Reshaping a minibinder along a strand of LptA

The starting design was a 65-residue minibinder that laid two short strands along one strand of its target, the lipopolysaccharide export protein LptA from Saccharospirillum. All structures and outcomes here were predicted by computation, and none was measured in an experiment.

Target sequence: MKRTHPNCIGRARRTLLALLCGCTVAAGVQALPEDSEQPMNITADRGTFHNNRGEANFVGNVYLKQGSLEVWADTLDVIRNPETGDIEFLEAHGEPARYQQVQEVGEPPLKVRGQRIEYKPDEDVIITEGQGHVEQGGNTTEGHYIRYNLTEETLEVRSLRAEGEDEDAPQATWILQPEAVE

Starting binder: MSPREQREEAVRRHPEAHERLAEALRREVRENGEVEFSKEGQQEFLRRNGAEPLPFPHVNLDELQ

Folding the sequences together gives this model.
Amino acid sequence: MKRTHPNCIGRARRTLLALLCGCTVAAGVQALPEDSEQPMNITADRGTFHNNRGEANFVGNVYLKQGSLEVWADTLDVIRNPETGDIEFLEAHGEPARYQQVQEVGEPPLKVRGQRIEYKPDEDVIITEGQGHVEQGGNTTEGHYIRYNLTEETLEVRSLRAEGEDEDAPQATWILQPEAVE
Amino acid sequence: MSPREQREEAVRRHPEAHERLAEALRREVRENGEVEFSKEGQQEFLRRNGAEPLPFPHVNLDELQ
Repeated sequence: MKRTHPNCIGRARRTLLALLCGCTVAAGVQALPEDSEQPMNITADRGTFHNNRGEANFVGNVYLKQGSLEVWADTLDVIRNPETGDIEFLEAHGEPARYQQVQEVGEPPLKVRGQRIEYKPDEDVIITEGQGHVEQGGNTTEGHYIRYNLTEETLEVRSLRAEGEDEDAPQATWILQPEAVE
Repeated sequence: MSPREQREEAVRRHPEAHERLAEALRREVRENGEVEFSKEGQQEFLRRNGAEPLPFPHVNLDELQ
């Protein structure tokens, strides 16, 4: 409900969606419903929407939900393709900002934290910077900068000093592979 | 009660007021190509339409495009 009551506003869409959900168990359990097909609901203290590029900006106690995708932040910028509604770019800032999304039915969600989180779905990438933390399937990774590839499920991690390039700064860039196959 | 649950309950009590708010935002987008919204503005709008104000503004981006 959303309490929405039927959230009469989305009645036609929700009726169609409800029928799909009611029947999906029979056929579509193998296929994850696209989060991008769900309504995108955002709460915040204030914001703006610019129709030209489908750009929205939010400030203050931000929470975004679209299907299984959830974001918590102090500020949030979202750009969507105006014809499809698909996210092209999302950037969240917070102390920390948090992101989570179920990648496959029946699996725990990918969880990301950091002072800044960037989500670029058409590049299959999430970046977190500033005390970054990524958790997937019980595995956790921490670093100043983490780039997570959603398709390969691999990470690139950089330490704070890697960008300084001082003589004493440890450099750490490594890619972690998921446990293969099993 | 979570903020989401509070919103769902409030909308259920006053569905027409919340629909008028959504339409007002859509109208601004149609007429001006953009809209600004704030907690205070939405609170006042809901109050004028006979609904209790929410402590947090809410936007469904699909309804604005």

Binder residues G33, V35, F37 and K39 made backbone hydrogen bonds to the target's N51, F49, G47 and D45. Binder residues P57, V59 and L61 continued the pairing along the target's A44, I42 and M40. Nearby, the binder's D62 formed a salt bridge with target R80, and its R4 sat close to target K65. Each variant was made from the running best and compared with it.

The first variant, K39H with E63Y, left predicted binding about the same. The pose shifted and binder F37 lost touch with target R46, but histidine kept the lysine's backbone bond and contact with target D45. Binder position 63 had no steady partner before or after. The starting design remained the running best.

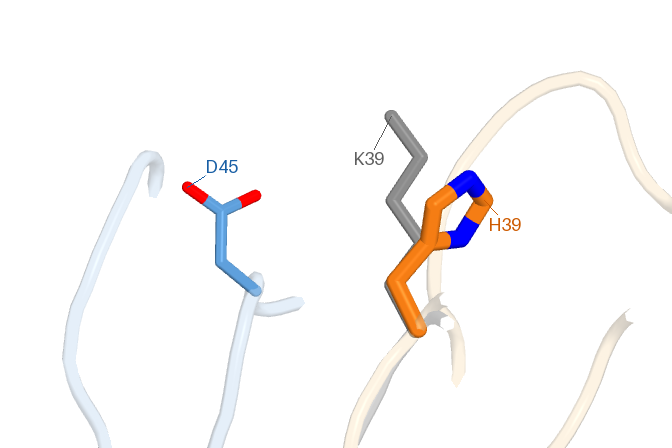
K39H beside target D45, with the old binder laid onto the new pose, the old side chain gray, the new one orange and target residues blue. Only one of the repeated predictions is pictured each time, with dashes for its possible hydrogen bonds; a bond that most other predictions lack is treated as absent in the text.

S38T with K39P was predicted to weaken binding, and the binder could not be placed reliably. Its S38 had only grazed target D45 and R46, whereas K39 had bonded to the backbone of D45. Proline lacks an amide hydrogen and restricts the chain, so it may have disturbed that pairing.

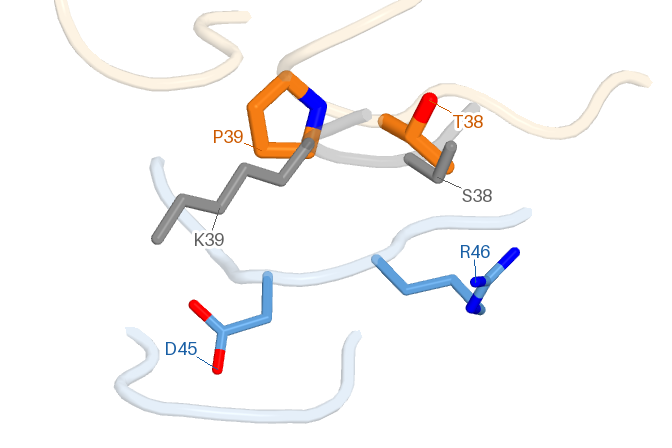
S38T and K39P with target D45 and R46.

With R4H and F37M, predicted binding was much stronger. The binder's arginine had put a positive charge near target K65, and the mostly neutral histidine rested against that lysine instead, plausibly relieving repulsion. Methionine kept the backbone bond to target G47 and the contacts with G47 and T48, while giving up the phenylalanine's contacts with target R46 and F58. The two contributions could not be separated, and the pair became the running best.

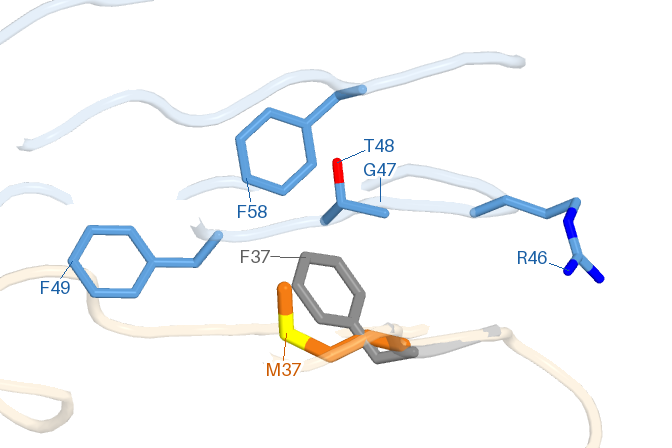
F37M with target R46, G47, T48, F49 and F58.

The variant carrying E34P and V35L was predicted to bind far more weakly, and had no dependable pose. Binder E34 had hydrogen bonded to target H50, and V35 had paired with the backbone of target F49. Proline fits poorly within a strand and leucine favors strands less than valine does, so either could have upset the pairing.

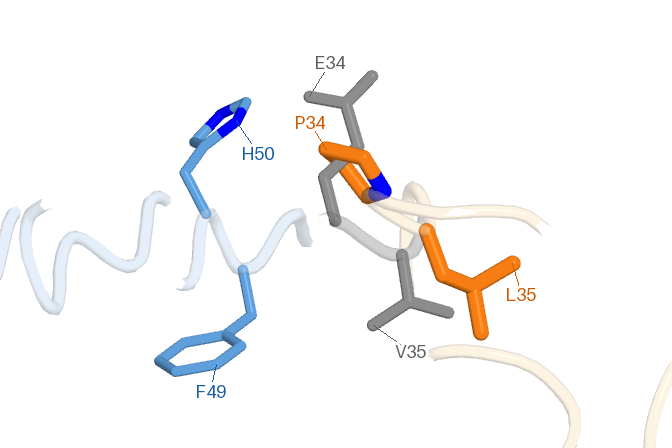
E34P and V35L near target F49 and H50, with the variant laid onto the earlier design's pose.

V35I with N60T was predicted to destabilize the complex greatly. The binder's N60 had only brushed target P39, M40 and N41, and isoleucine should have been able to keep valine's backbone bond to target F49. With no trustworthy placement to inspect, the contacts left this result unexplained.

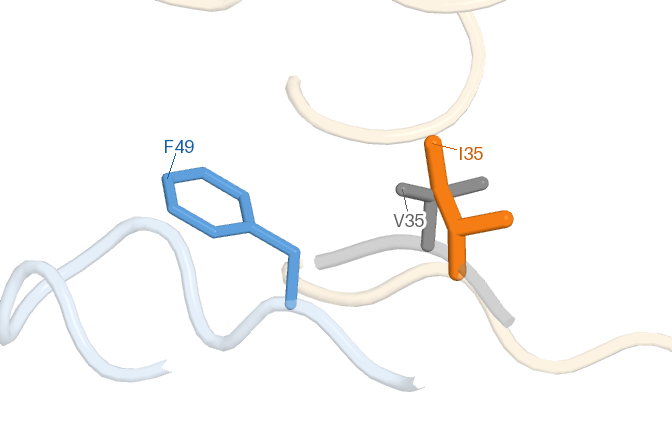
V35I beside target F49.

Predicted binding was also far weaker for G33V with V35I, and the pose was uncertain. Binder G33 had bonded to the backbone of target N51 from a loop, where glycine can adopt angles that valine cannot. Since isoleucine had now featured in two large losses, the binder may also have had little spare room at position 35.

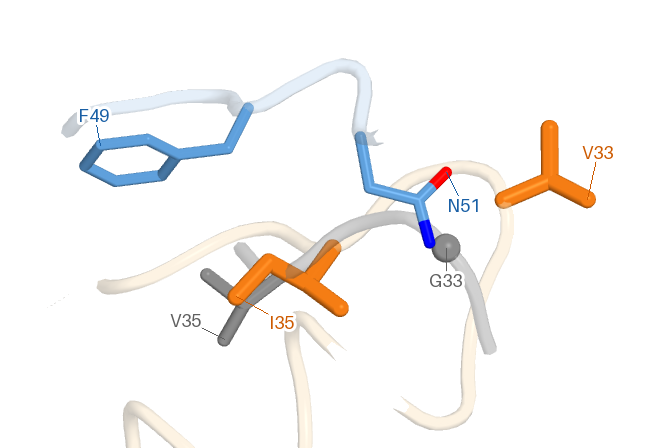
G33V and V35I with target F49 and N51.

L61A with D62P was predicted to weaken binding sharply, leaving no convincing arrangement of the complex. Binder L61 had nestled among target M40, I42, A56 and R80, while D62 had bonded to the M40 backbone and paired its charge with R80. Alanine removed most of the hydrophobic side chain and proline removed the charge, probably loosening this end of the interface.

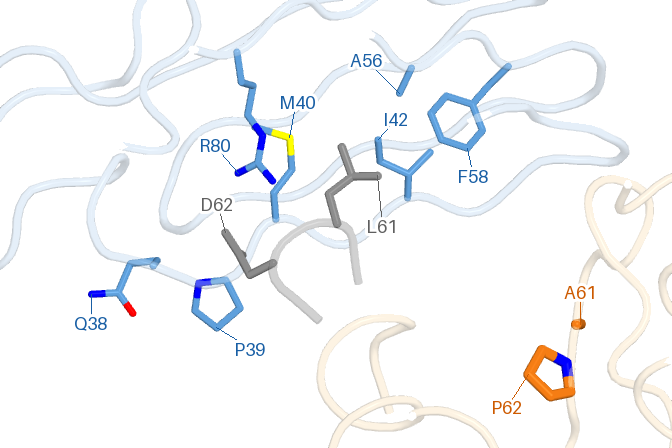
L61A and D62P near target M40, I42, A56 and R80, with the variant laid onto the earlier design's pose.

For V29A with E34M, predicted binding was much weaker and the binder's position could not be settled. Its V29 had reached from the second helix to target F49 and N51, a contact that alanine may have been too short to keep. Methionine, meanwhile, could not reproduce the glutamate's hydrogen bond to target H50.

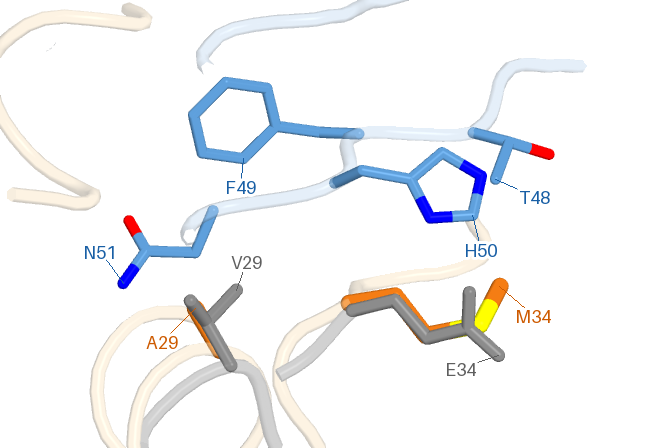
V29A and E34M with target T48, F49, H50 and N51.

S38D with K39V was predicted to bind far more weakly. Valine kept the backbone bond to target D45 but no longer lay against that residue, and the new aspartate, like the serine, only skimmed target D45 and R46. Removing a positive charge and adding a negative one beside the acidic D45 was a likely cause.

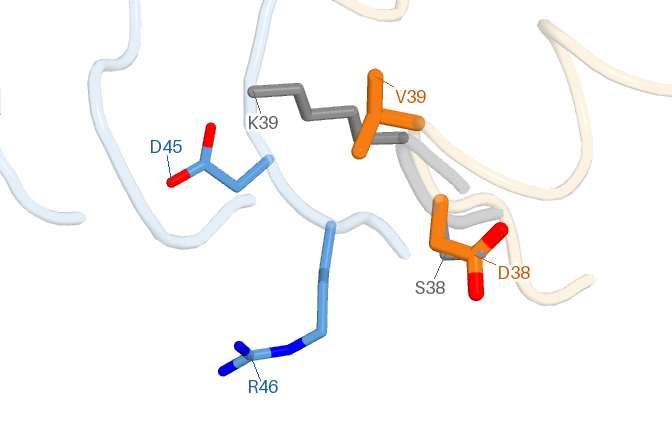
S38D and K39V with target D45 and R46.

P57M with H58M was predicted to strengthen binding greatly. At binder position 57, methionine kept the proline's backbone bond to target A44 and its contacts with A44 and D45, and stretched on to target R46 and F58. At binder position 58, the histidine's contacts with target N41 and T43 dwindled to a light touch on I42 and T43. Elsewhere, binder R7 gained a hydrogen bond to target N41, and binder H4 met target Y63. The longer hydrophobic reach and the closer first helix could both have helped. This variant became the running best.

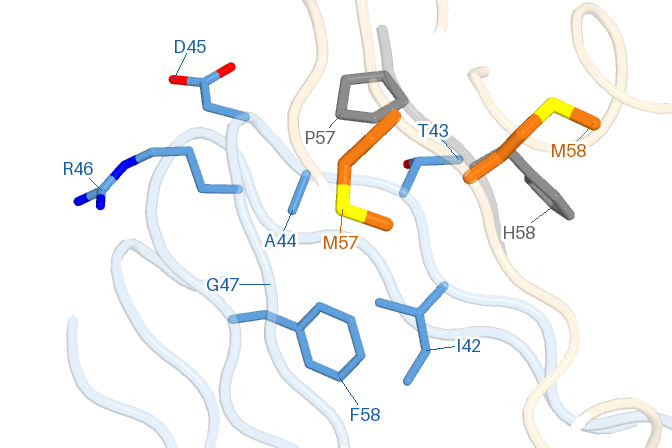
P57M and H58M with target I42, T43, A44, D45, R46 and F58.

S38N with K39R made little difference to predicted binding. In the running best, binder K39 now formed a salt bridge with target D45, and arginine preserved it along with the backbone bond, as suited another long, positive side chain. Asparagine made fuller contact with target R46 than serine had, while binder M37 lost its packing against target G47.

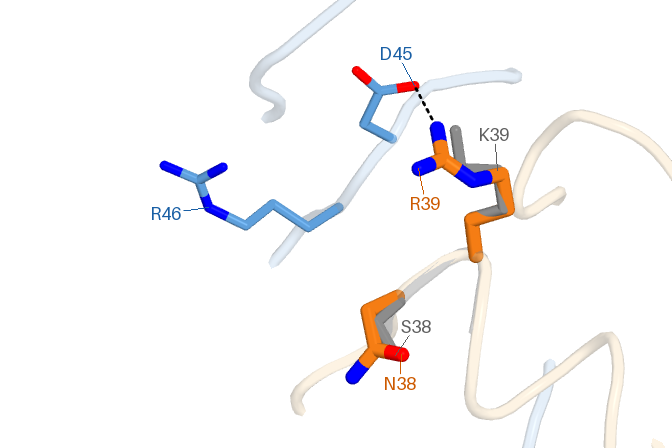
S38N and K39R with target D45 and R46, with the old binder laid onto the new pose.

M37F with K39Q was predicted to destabilize the complex severely. Phenylalanine added contacts with target F49 and F58, but neutral glutamine kept only the backbone bond to target D45, losing the salt bridge and the packing. Binder H4 also left target Y63, and binder R7 left target N41. These losses apparently outweighed the extra aromatic contact.

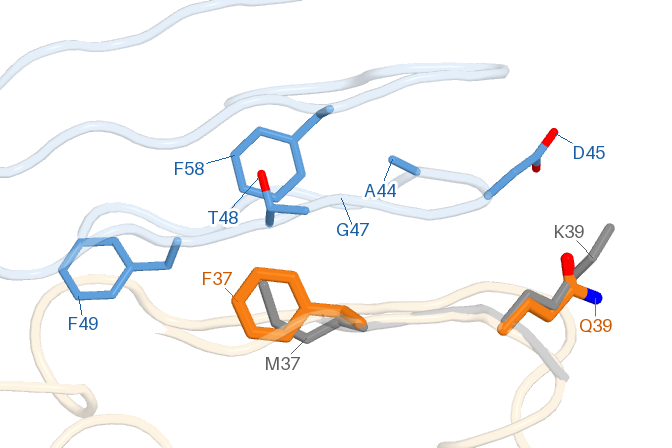
M37F and K39Q with target D45, G47, T48, F49 and F58.

Predicted binding was weaker with M37F and L61W. Phenylalanine again reached target F49 and F58, and tryptophan added target F49, G54, E55 and V78 to the leucine's partners. However, binder H4 lost target Y63 and binder M57 lost target D45. The bulkier pair may have nudged the binder out of its earlier fit.

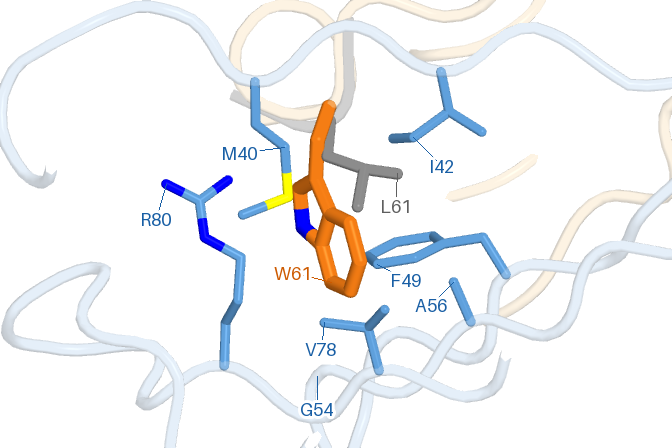
L61W among target M40, I42, F49, G54, A56, V78 and R80.

P3A with R7T left predicted binding essentially unchanged. Alanine kept the proline's contact with target T43 but not with target Y63. Threonine gave up the arginine's hydrogen bond to target N41 and only glanced off T43. These contacts from the first helix therefore seemed dispensable.

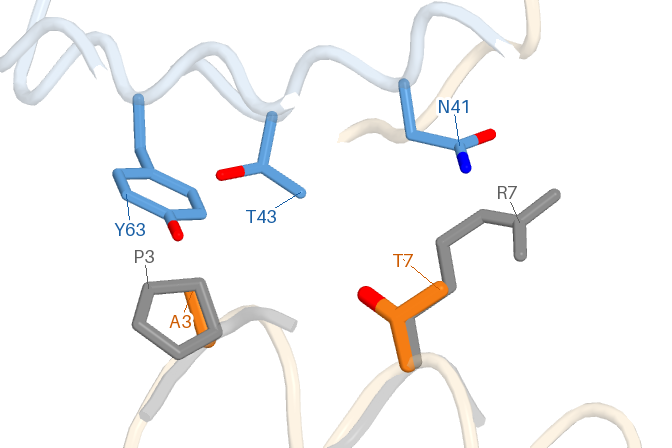
P3A and R7T with target N41, T43 and Y63.

The variant with S38K and F56L was predicted to bind more weakly. Leucine touched target A44, D45 and N61 as well as the phenylalanine's partner T43, while binder H4 lost target Y63. Lysine lay against target R46, which serine had hardly reached. Bringing those positive side chains together may have been costly, as may losing the aromatic ring.

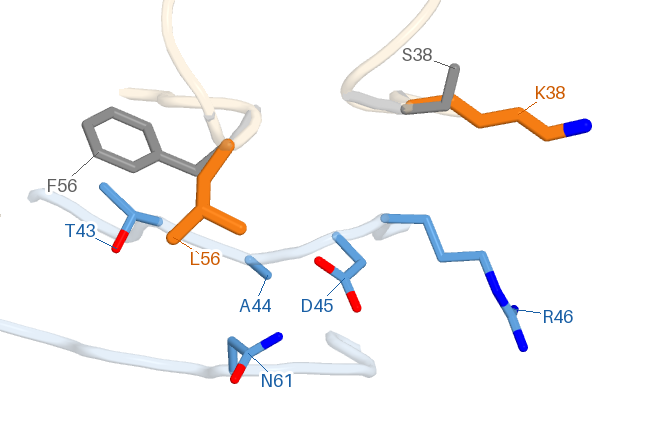
S38K and F56L with target T43, A44, D45, R46 and N61.

With M37F and M58F, predicted binding held roughly level. The binder's F37 once more added target F49 and F58, and its new phenylalanine at position 58 settled against target N41 and T43. Binder R7 lost target N41, and binder E36 lost target T48. Phenylalanine was thus tolerable at position 37 in this combination, suggesting that K39Q and L61W had contributed to the earlier declines.

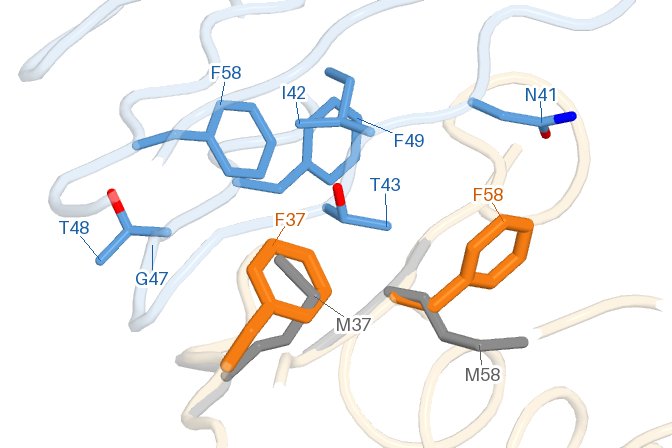
M37F and M58F with target N41, T43, G47, T48, F49 and F58.

E34G with L64F had no clear effect on predicted binding. Glycine gave up the hydrogen bond to target H50, while phenylalanine took over the leucine's contact with target F49. Unless the changes offset each other, the glutamate was not essential, so the earlier losses involving position 34 more likely came from the residues introduced there or from the accompanying changes.

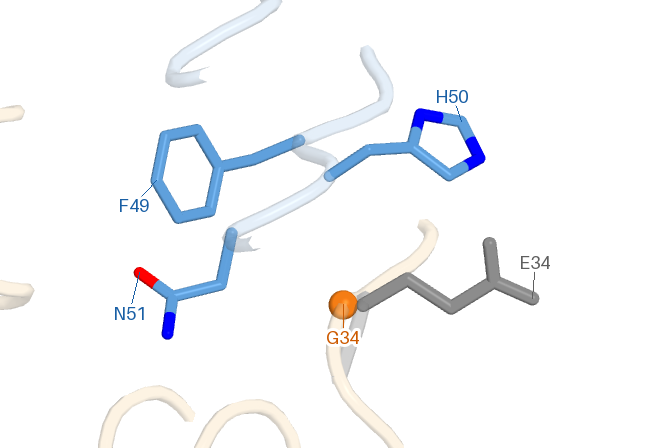
E34G with target F49, H50 and N51.

The best design overall carried R4H, F37M, P57M and H58M. It was predicted to bind much more tightly than the start, with a confidently modelled interface.

Final binder: MSPHEQREEAVRRHPEAHERLAEALRREVRENGEVEMSKEGQQEFLRRNGAEPLPFMMVNLDELQ

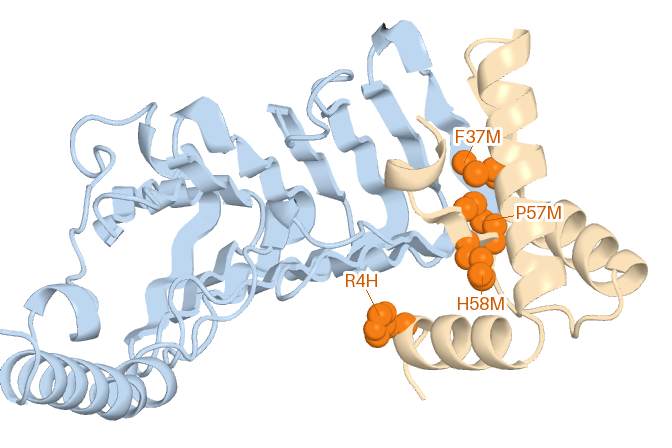
The final complex, with the target pale blue, the binder pale orange and side chains that differ from the start as orange spheres.

Because changes always came in pairs, the preferences of single positions remain inferences. The predictions favored a binder that paired its backbone with the target from M40 to N51, through binder positions 33, 35, 37, 39, 57, 59 and 61. Around that pairing, they favored methionine at binder position 57 reaching target F58, a mostly neutral residue at position 4 beside target K65, and lysine or arginine at 39 facing target D45, where histidine had also been tolerated earlier. Methionine served at binder positions 37 and 58, though phenylalanine at both did about as well. Near target M40 and R80, the favored combination was a medium-sized hydrophobic L61 and an acidic D62.

The predictions also argued for keeping the binder's V29, G33 and V35 near target F49 and N51, and for a neutral residue at binder position 38. They argued against introducing proline at binder positions 34, 39 or 62, and against greatly shrinking or enlarging the side chain at 61. Extra contact alone did not ensure stronger predicted binding, and tended to fare poorly when it came with a lost charge pair or a new pairing of like charges.